Q: The target is a transcriptional repressor from a Candidatus Aminicenantes bacterium, and the binder is a nanobody, each numbered sequentially along its chain.

Target: MKRKELVLQKIRETGFRLTPQRLAIVEYLIGNREHPSVEKIYSDLKPKYPMLSLSTVYNTVKVLKAIGEIQELTISEDRVYLEPNLQPHYHFLCLECGRIYDIWPEGEMLPTRINGHEVRQVQVYYYGVCANCQKKSKAAS

Starting nanobody: QVQLQESGGGLVQAGGSLRLSCAASGSTSFIPIMGWYRQAPGKQREFVAISIGGLTQYAGSVKGRFTISRDNAKNTVYLQMNSLEPEDTAVYYCNVWHRGERYWGQGTQVTVSA

Predicted complex (target, then binder):
């Protein structure tokens, strides 16, 4: 069974109704590798779903978070980005272009305990200038 | 590990009201999804109502008569049941989703007499 189908079944178990708009949000987000914000999902889906509201997107994201199918990235102070891939990894934000890249730690093990504290989540954010922006800057000079 | 404790069930005459409560313990963090299901004798468990933050949804059979509400400081969800009918007789179960896991209460009996 594909992950999207399992996620949809899990949502139905909550009692949350899967309207066509809510289904479109789930299908947009699950498997997405571009780390969309709620605002990005809304703007991309609005042309096809003219009655879509921001609150519909927020509420669908809340359900996906609560059932453990996505997490939020607070890599930027002014908006929240969404990560549907729950395999442990890190993120890089390019300060020039604003793209968020997945960073996969080679051979690193995420700790389950630190100084007697139980670790339930690890987030590492890198900030800098991505390789693509560095190439563009060098070509312009 | 979340533990759920329902209360407020009992016997009531048709047309009466009851208020169910379900307190979640074992976590002090916010619980985004809290709701109610019920099971009548010889029937499958059915959805009654859900609260997702400020969003509420109801089964058609209870819409307009039942109201779900919550106290986030106490991690407690309520079900106000008005205009009760004999068909509402069931065991009512609290249900929550917390950090990707689903939890059930042990249930509270509601009996509506004609």
């Amino acid at each position: 069974m594909k992950r999207k189908e399992l996620v949809l079944q899990k949502i139905r178990e909550t009692g949350f109704r899967l309207t066509p708009q809510r289904l479109a949000i789930v299908e947009y987000l699950i498997g997405n590798r571009e780390h969309p914000s709620v605002e990005k999902i809304y703007s991309d889906l609005k042309p096809k779903y003219p009655m879509l509201s921001l609150s519909t997107v927020y509420n669908t994201v809340k359900v996906l978070k609560a059932i453990g199918e996505i997490q939020e990235l607070t890599i930027s102070e002014d908006r929240v980005y969404l990560e549907p891939n729950l395999q442990p990894h890190y993120h890089f934000l390019c300060l020039e272009c604003g793209r968020i890249y997945d960073i996969w730690p080679e051979g690193e093990m995420l700790p389950t305990r630190i100084n007697g504290h139980e670790v339930r989540q690890v987030q590492v954010y890198y900030y800098g200038v991505c390789a693509n922006c560095q190439k563009k800057s060098k070509a312009a000079s | 590990q979340v533990q759920l404790q329902e209360s407020g069930g009992g016997l009531v005459q048709a047309g009466g009201s009851l208020r169910l409560s379900c307190a979640a313990s074992g976590s002090t963090s916010f619980i985004p999804i809290m709701g109610w299901y019920r099971q009548a004798p010889g029937k499958q468990r059915e959805f009654v109502a859900i609260s997702i933050g400020g969003l509420t949804q109801y089964a058609g059979s209870v819409k307009g008569r039942f109201t779900i509400s919550r106290d986030n400081a106490k991690n407690t969800v309520y079900l106000q049941m008005n205009s009760l009918e004999p068909e509402d007789t069931a065991v009512y179960y609290c249900n929550v989703w917390h950090r990707g896991e689903r939890y059930w209460g042990q249930g509270t009996q509601v009996t509506v007499s004609a």

A: All structures and outcomes here are computed predictions, not laboratory measurements.

Q: What does Q57E in the nanobody's CDR2 do?

A: Predicted affinity increases, making this mutant the best design so far. Gln57 hydrogen-bonds to the target's Arg22 and Gly15 backbone and rests against Phe16 and Arg17. Glu57 stays against Arg17, bonds to its backbone and forms a salt bridge with Arg22. A negative charge probably suits these neighbouring arginines.

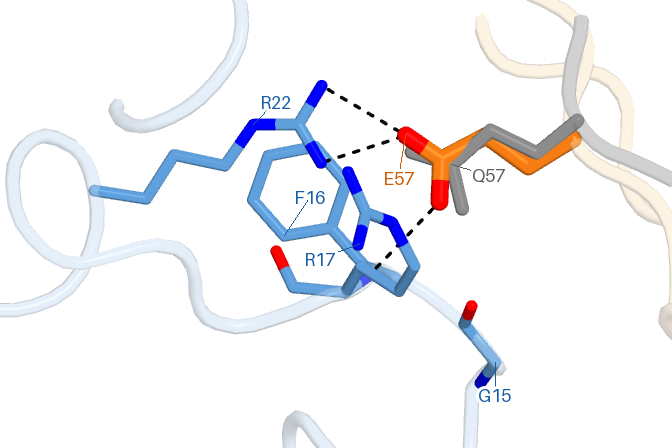
Q57E, with the old side chain gray, the new one orange, and target Gly15, Phe16, Arg17 and Arg22 blue. The close-ups each come from a single predicted structure, whose polar contacts are dashed; some don't hold up in repeat predictions, and the text doesn't count them.

Q: And adding P32D in CDR1 with I52V in CDR2?

A: The modelled interface improves, and both swaps are kept. Asp32 touches target Ala66, as proline did. The smaller Val52 retains target Val63 but trades Phe16 for Lys62, while binder Arg102 stops packing against target Glu13. Neither swap can be credited alone.

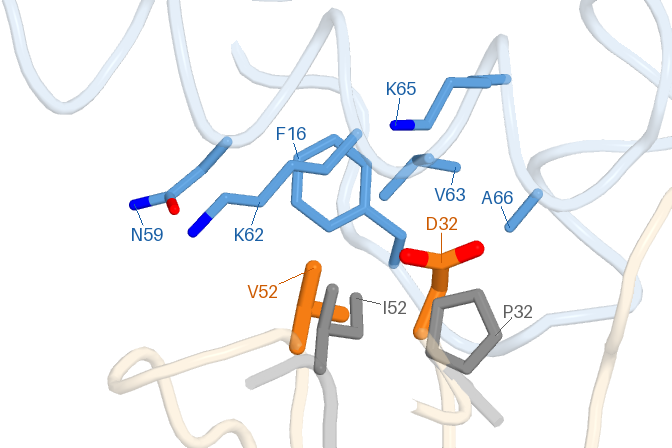
I52V and P32D near target Phe16, Lys62, Val63, Lys65 and Ala66.

Q: What about L55M in CDR2 with R102K in CDR3?

A: Predicted affinity is about the same, so neither is kept. Met55 covers target Phe16 and Asn59 just as leucine does. Lys102 replaces arginine's hydrogen bond to the target's Glu13 backbone with a salt bridge to that residue, possibly an even exchange.

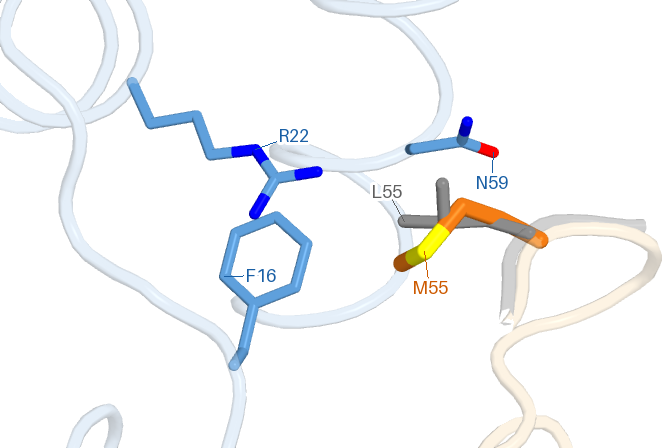
L55M beside target Phe16, Arg22 and Asn59.

Q: How does a polar side chain fare, with L55Q?

A: The modelled interface holds level, and Leu55 stays. Gln55 touches target Asn59 but loses Phe16, and binder Glu57 loses its bond to the target's Arg17 backbone. Position 55 seems not to need a hydrophobic side chain.

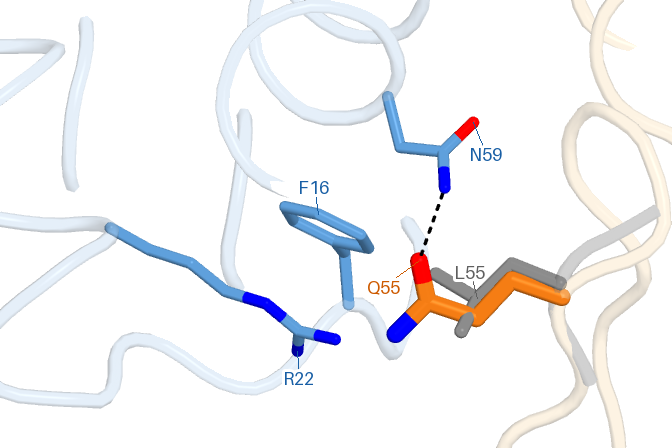
L55Q with target Phe16, Arg22 and Asn59.

Q: What happens with I50R in CDR2?

A: This mutant is predicted to bind far more weakly and is dropped. Ile50 lies against target Thr14, whereas the mutant has no reliable docked arrangement. A long, positive side chain plausibly fits poorly in a packed spot near the target's Arg17 and Arg22.

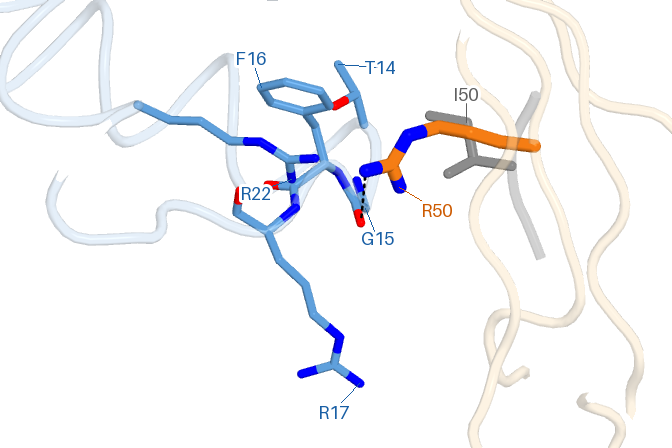
I50R among target Thr14, Phe16, Arg17 and Arg22.

Q: And I33P in CDR1 with G100N in CDR3?

A: Predicted affinity decreases sharply, so both are discarded. Ile33 contacts target Val63 and Ala66, and Gly100 bonds to Ala66 backbone to backbone. The mutant's contacts are uncertain. Proline may distort CDR1, or asparagine may disturb a close backbone approach.

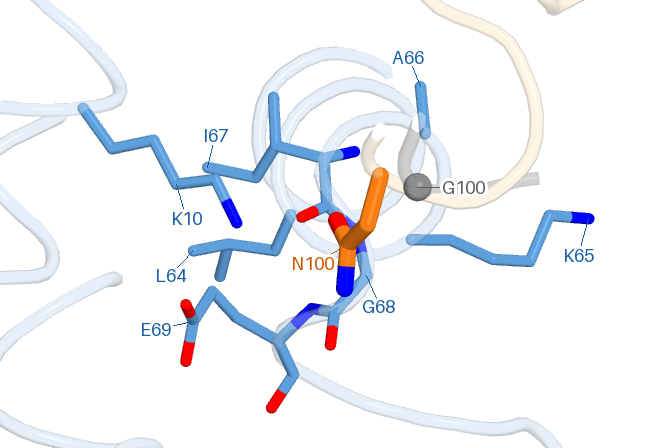
G100N, overlaid on the earlier design's pose, near target Lys65, Ala66, Ile67 and Gly68.

Q: What do two tyrosines do, I33Y and E57Y?

A: The modelled interface deteriorates greatly, and neither is kept. In the best design so far, Glu57 forms salt bridges with target Arg17 and Arg22, which tyrosine cannot do. Tyr33 might also crowd target Val63 and Ala66, though the mutant cannot be placed well enough to tell.

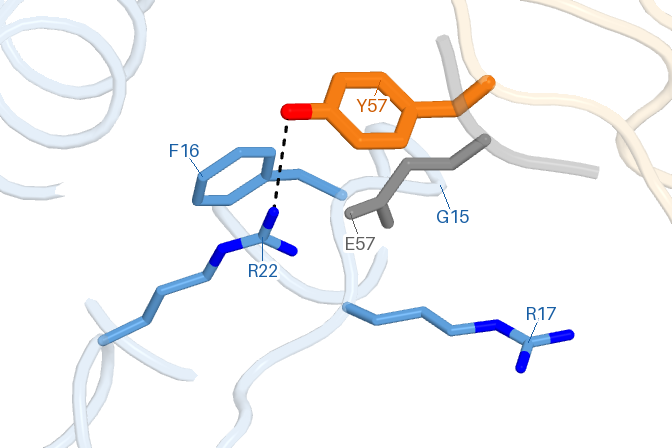
E57Y beside target Gly15, Phe16, Arg17 and Arg22.

Q: How about smaller residues, with I33T and R102G?

A: Much weaker binding is predicted, and the pair is dropped. No dependable complex emerges. Threonine offers less nonpolar surface to target Val63 and Ala66, and glycine lacks the side chain that reaches the target's Glu13 backbone. Either loss could be responsible.

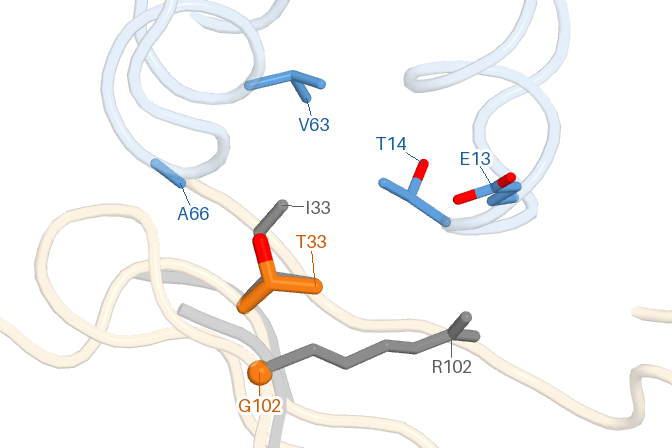
I33T and R102G, overlaid on the earlier design's pose, with target Glu13, Thr14, Val63 and Ala66.

Q: What comes of E57K with G100P?

A: Predicted affinity decreases steeply, so the best design so far stands. The new contacts are unclear, but lysine would bring positive charge to target Arg17 and Arg22. Proline also constrains the backbone and lacks an amide hydrogen, which could break the bond to target Ala66.

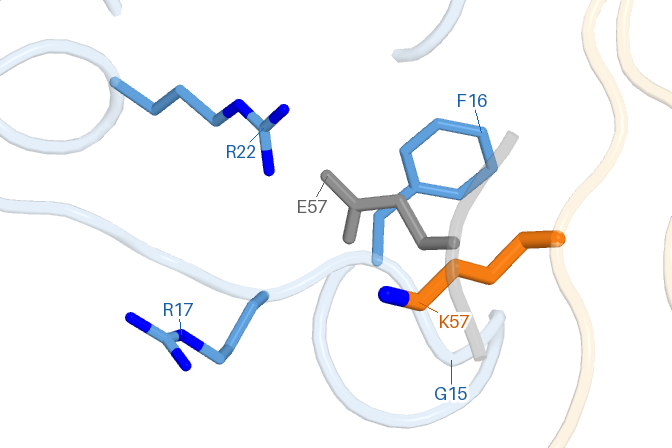
E57K with target Gly15, Phe16, Arg17 and Arg22.

Q: And E57T alone?

A: It is predicted to bind far more weakly, and Glu57 stays. This single swap removes the charge that pairs with target Arg17 and Arg22 and leaves no trustworthy binding geometry. Since neutral glutamine makes contacts here, reach probably matters alongside charge, and threonine is short and branched.

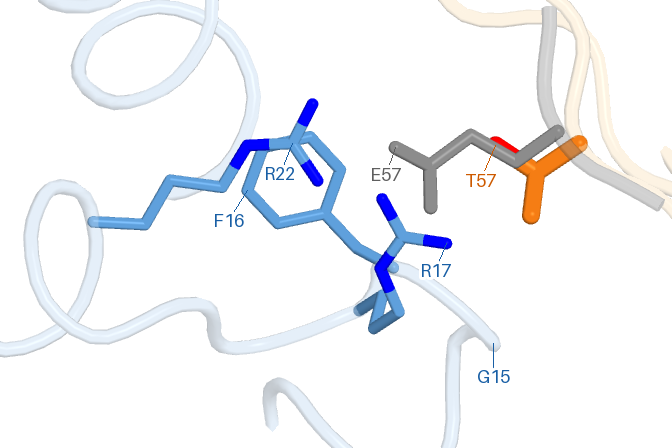
E57T near target Gly15, Phe16, Arg17 and Arg22.

Q: What about I33L in CDR1 with G54T in CDR2?

A: Tighter binding is predicted, and this becomes the best design so far. Leu33 keeps isoleucine's contacts with target Val63 and Ala66 and adds Thr14. Gly54 has no consistent partner, whereas Thr54 hydrogen-bonds to target Asn59 through both backbone and side chain. The gain could come from packing, hydrogen bonding or both.

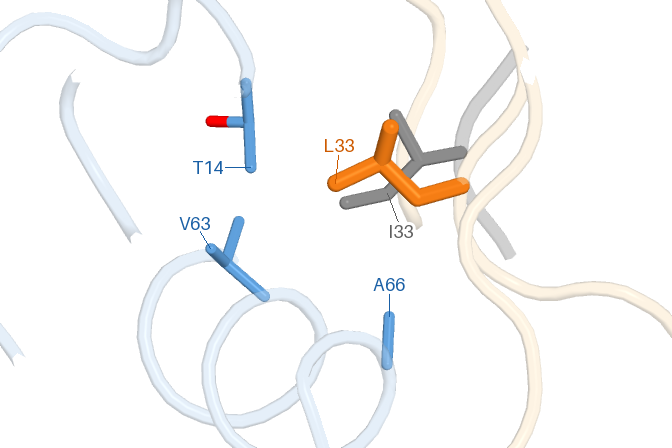
I33L with target Thr14, Val63 and Ala66.

Q: How do I50W and G100V fare on that design?

A: The modelled interface deteriorates severely, so both are discarded. Ile50 now rests on target Phe16, and Gly100 bonds to target Ala66. The mutant settles into no convincing position. Tryptophan may be too bulky, or valine may force the CDR3 backbone out of shape.

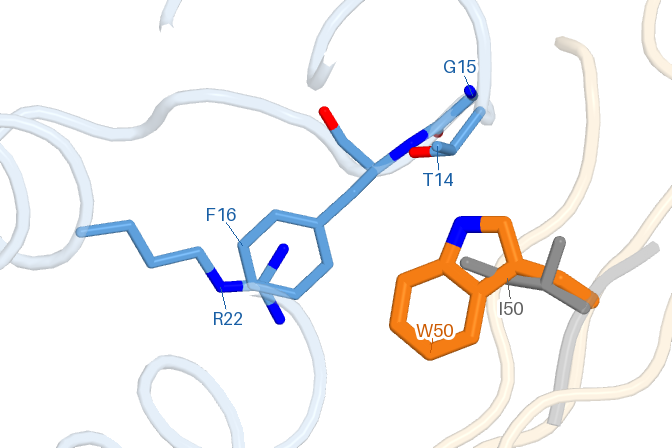
I50W among target Thr14, Gly15, Phe16 and Arg22.

Q: What does R99N in CDR3 do?

A: Predicted affinity hardly moves, and Arg99 stays. Both residues only graze target Ala66 and Gly68, suggesting that this side chain contributes little.

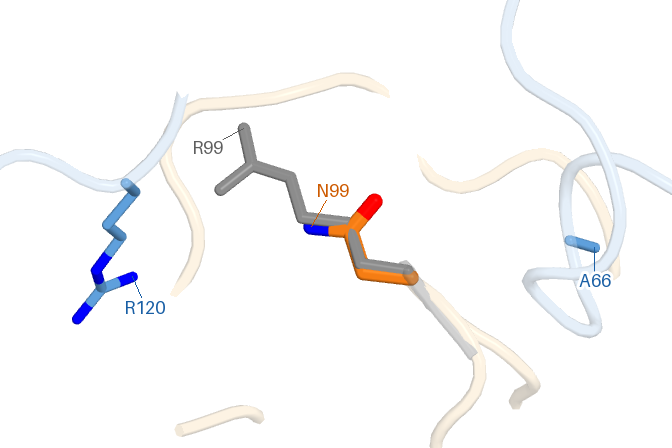
R99N near target Ala66 and Arg120.

Q: And H98E with E101V, in the same loop?

A: The modelled interface is comparable, so neither is kept. Position 98 still just brushes target Ala66, and 101 has no lasting contact either way. Elsewhere, binder Asp32 gains target Lys62, binder Arg99 gains a backbone bond with target Ala66, and binder Leu33 loses target Val63.

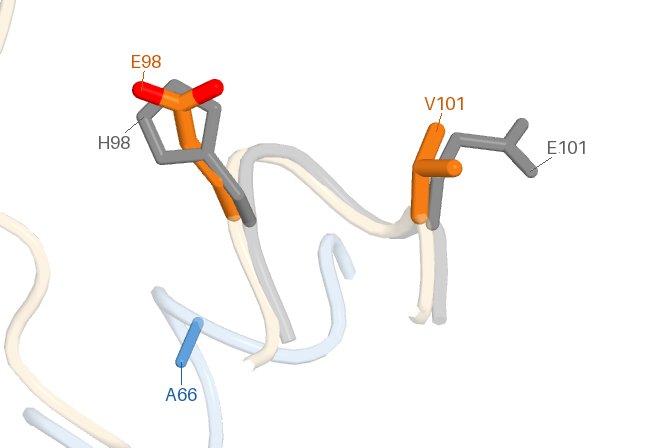
H98E and E101V with target Ala66.

Q: What about T28F in CDR1?

A: Predicted binding is essentially unchanged, and Thr28 remains. Neither side chain engages the target consistently, so the aromatic ring apparently has nothing to cover.

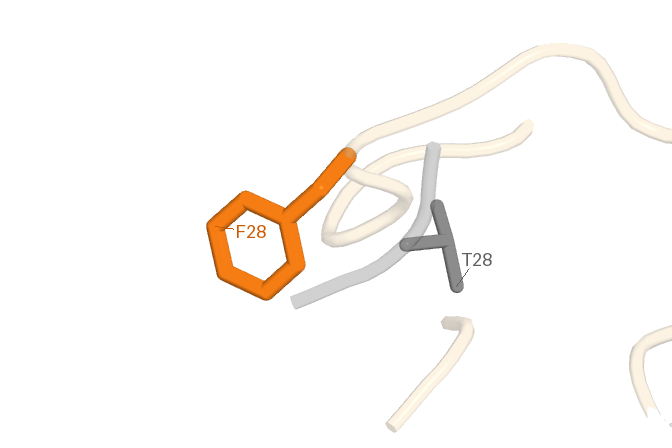
T28F, with no target residue near enough to draw.

Q: What if T28F is combined with H98E?

A: The pair is predicted to bind about as tightly and is set aside. Position 28 stays off the target, and 98 still skims target Ala66. Binder Ser27 gains a hydrogen bond to target Arg120 and binder Asp32 meets target Lys62, but these contacts do not explain the flat result.

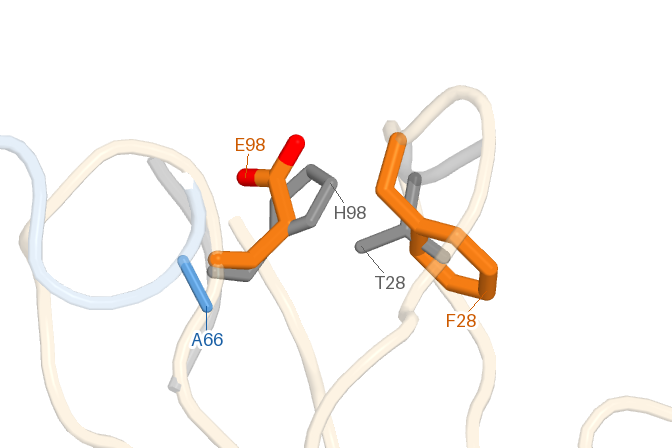
H98E and T28F with target Ala66.

Q: And T28F with R99N?

A: Predicted affinity stays level, leaving the best design so far in place. Phe28 again finds no steady partner. Asn99 makes a backbone bond with target Ala66, which arginine only grazes, and binder Asp32 gains target Lys62, without evident benefit.

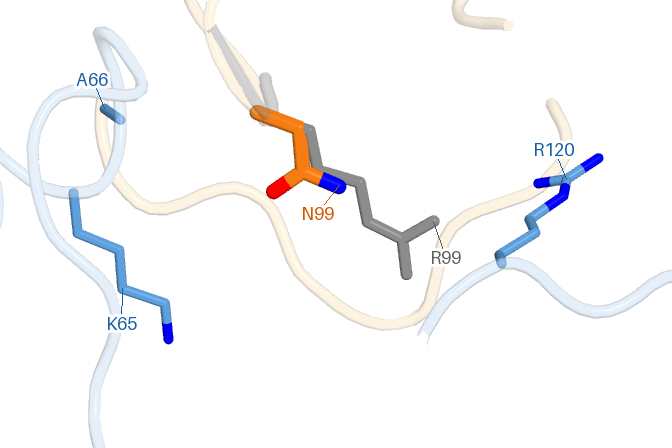
R99N beside target Lys65, Ala66 and Arg120.

Q: Which design is best overall?

A: The one carrying P32D, I33L, I52V, G54T and Q57E. It is predicted to bind far more tightly than the start, although confidence in its modelled interface is moderate.

Its sequence: QVQLQESGGGLVQAGGSLRLSCAASGSTSFIDLMGWYRQAPGKQREFVAISVGTLTEYAGSVKGRFTISRDNAKNTVYLQMNSLEPEDTAVYYCNVWHRGERYWGQGTQVTVSA

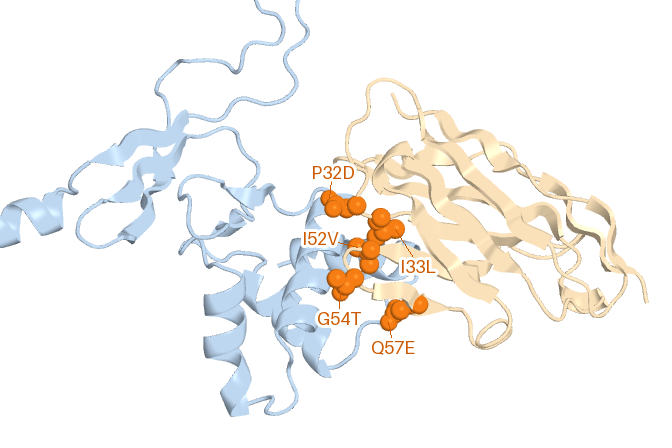
The whole final complex, with the target pale blue, the binder pale orange and side chains that differ from the start as orange spheres.

Q: What does this target want from a binder?

A: The predictions favor a long, acidic side chain at binder position 57, facing target Arg17 and Arg22. They also favor medium-sized aliphatic residues: Leu33 against target Thr14, Val63 and Ala66, Ile50 against Phe16, and Val52 against Lys62 and Val63.

Polar contacts accompany this packing. The binder's Asp32 forms a salt bridge with target Lys65, Thr54 bonds to target Asn59, and Gly100 and Arg102 bond to the target's backbone at Ala66 and Glu13, respectively. The swaps at 32, 33, 52 and 54 arrive in pairs, so their individual worth is unknown. Binder Tyr37, Phe47, Tyr58 and Trp97 also make contacts but are never varied.

The predictions argue against threonine at 57 and arginine at 50. Paired swaps also cast suspicion on lysine or tyrosine at 57, tryptophan at 50, proline, tyrosine or threonine at 33, and replacing Gly100 or removing the side chain at 102. The swaps tried at 28, 55, 98, 99 and 101 appear tolerated but bring no predicted gain.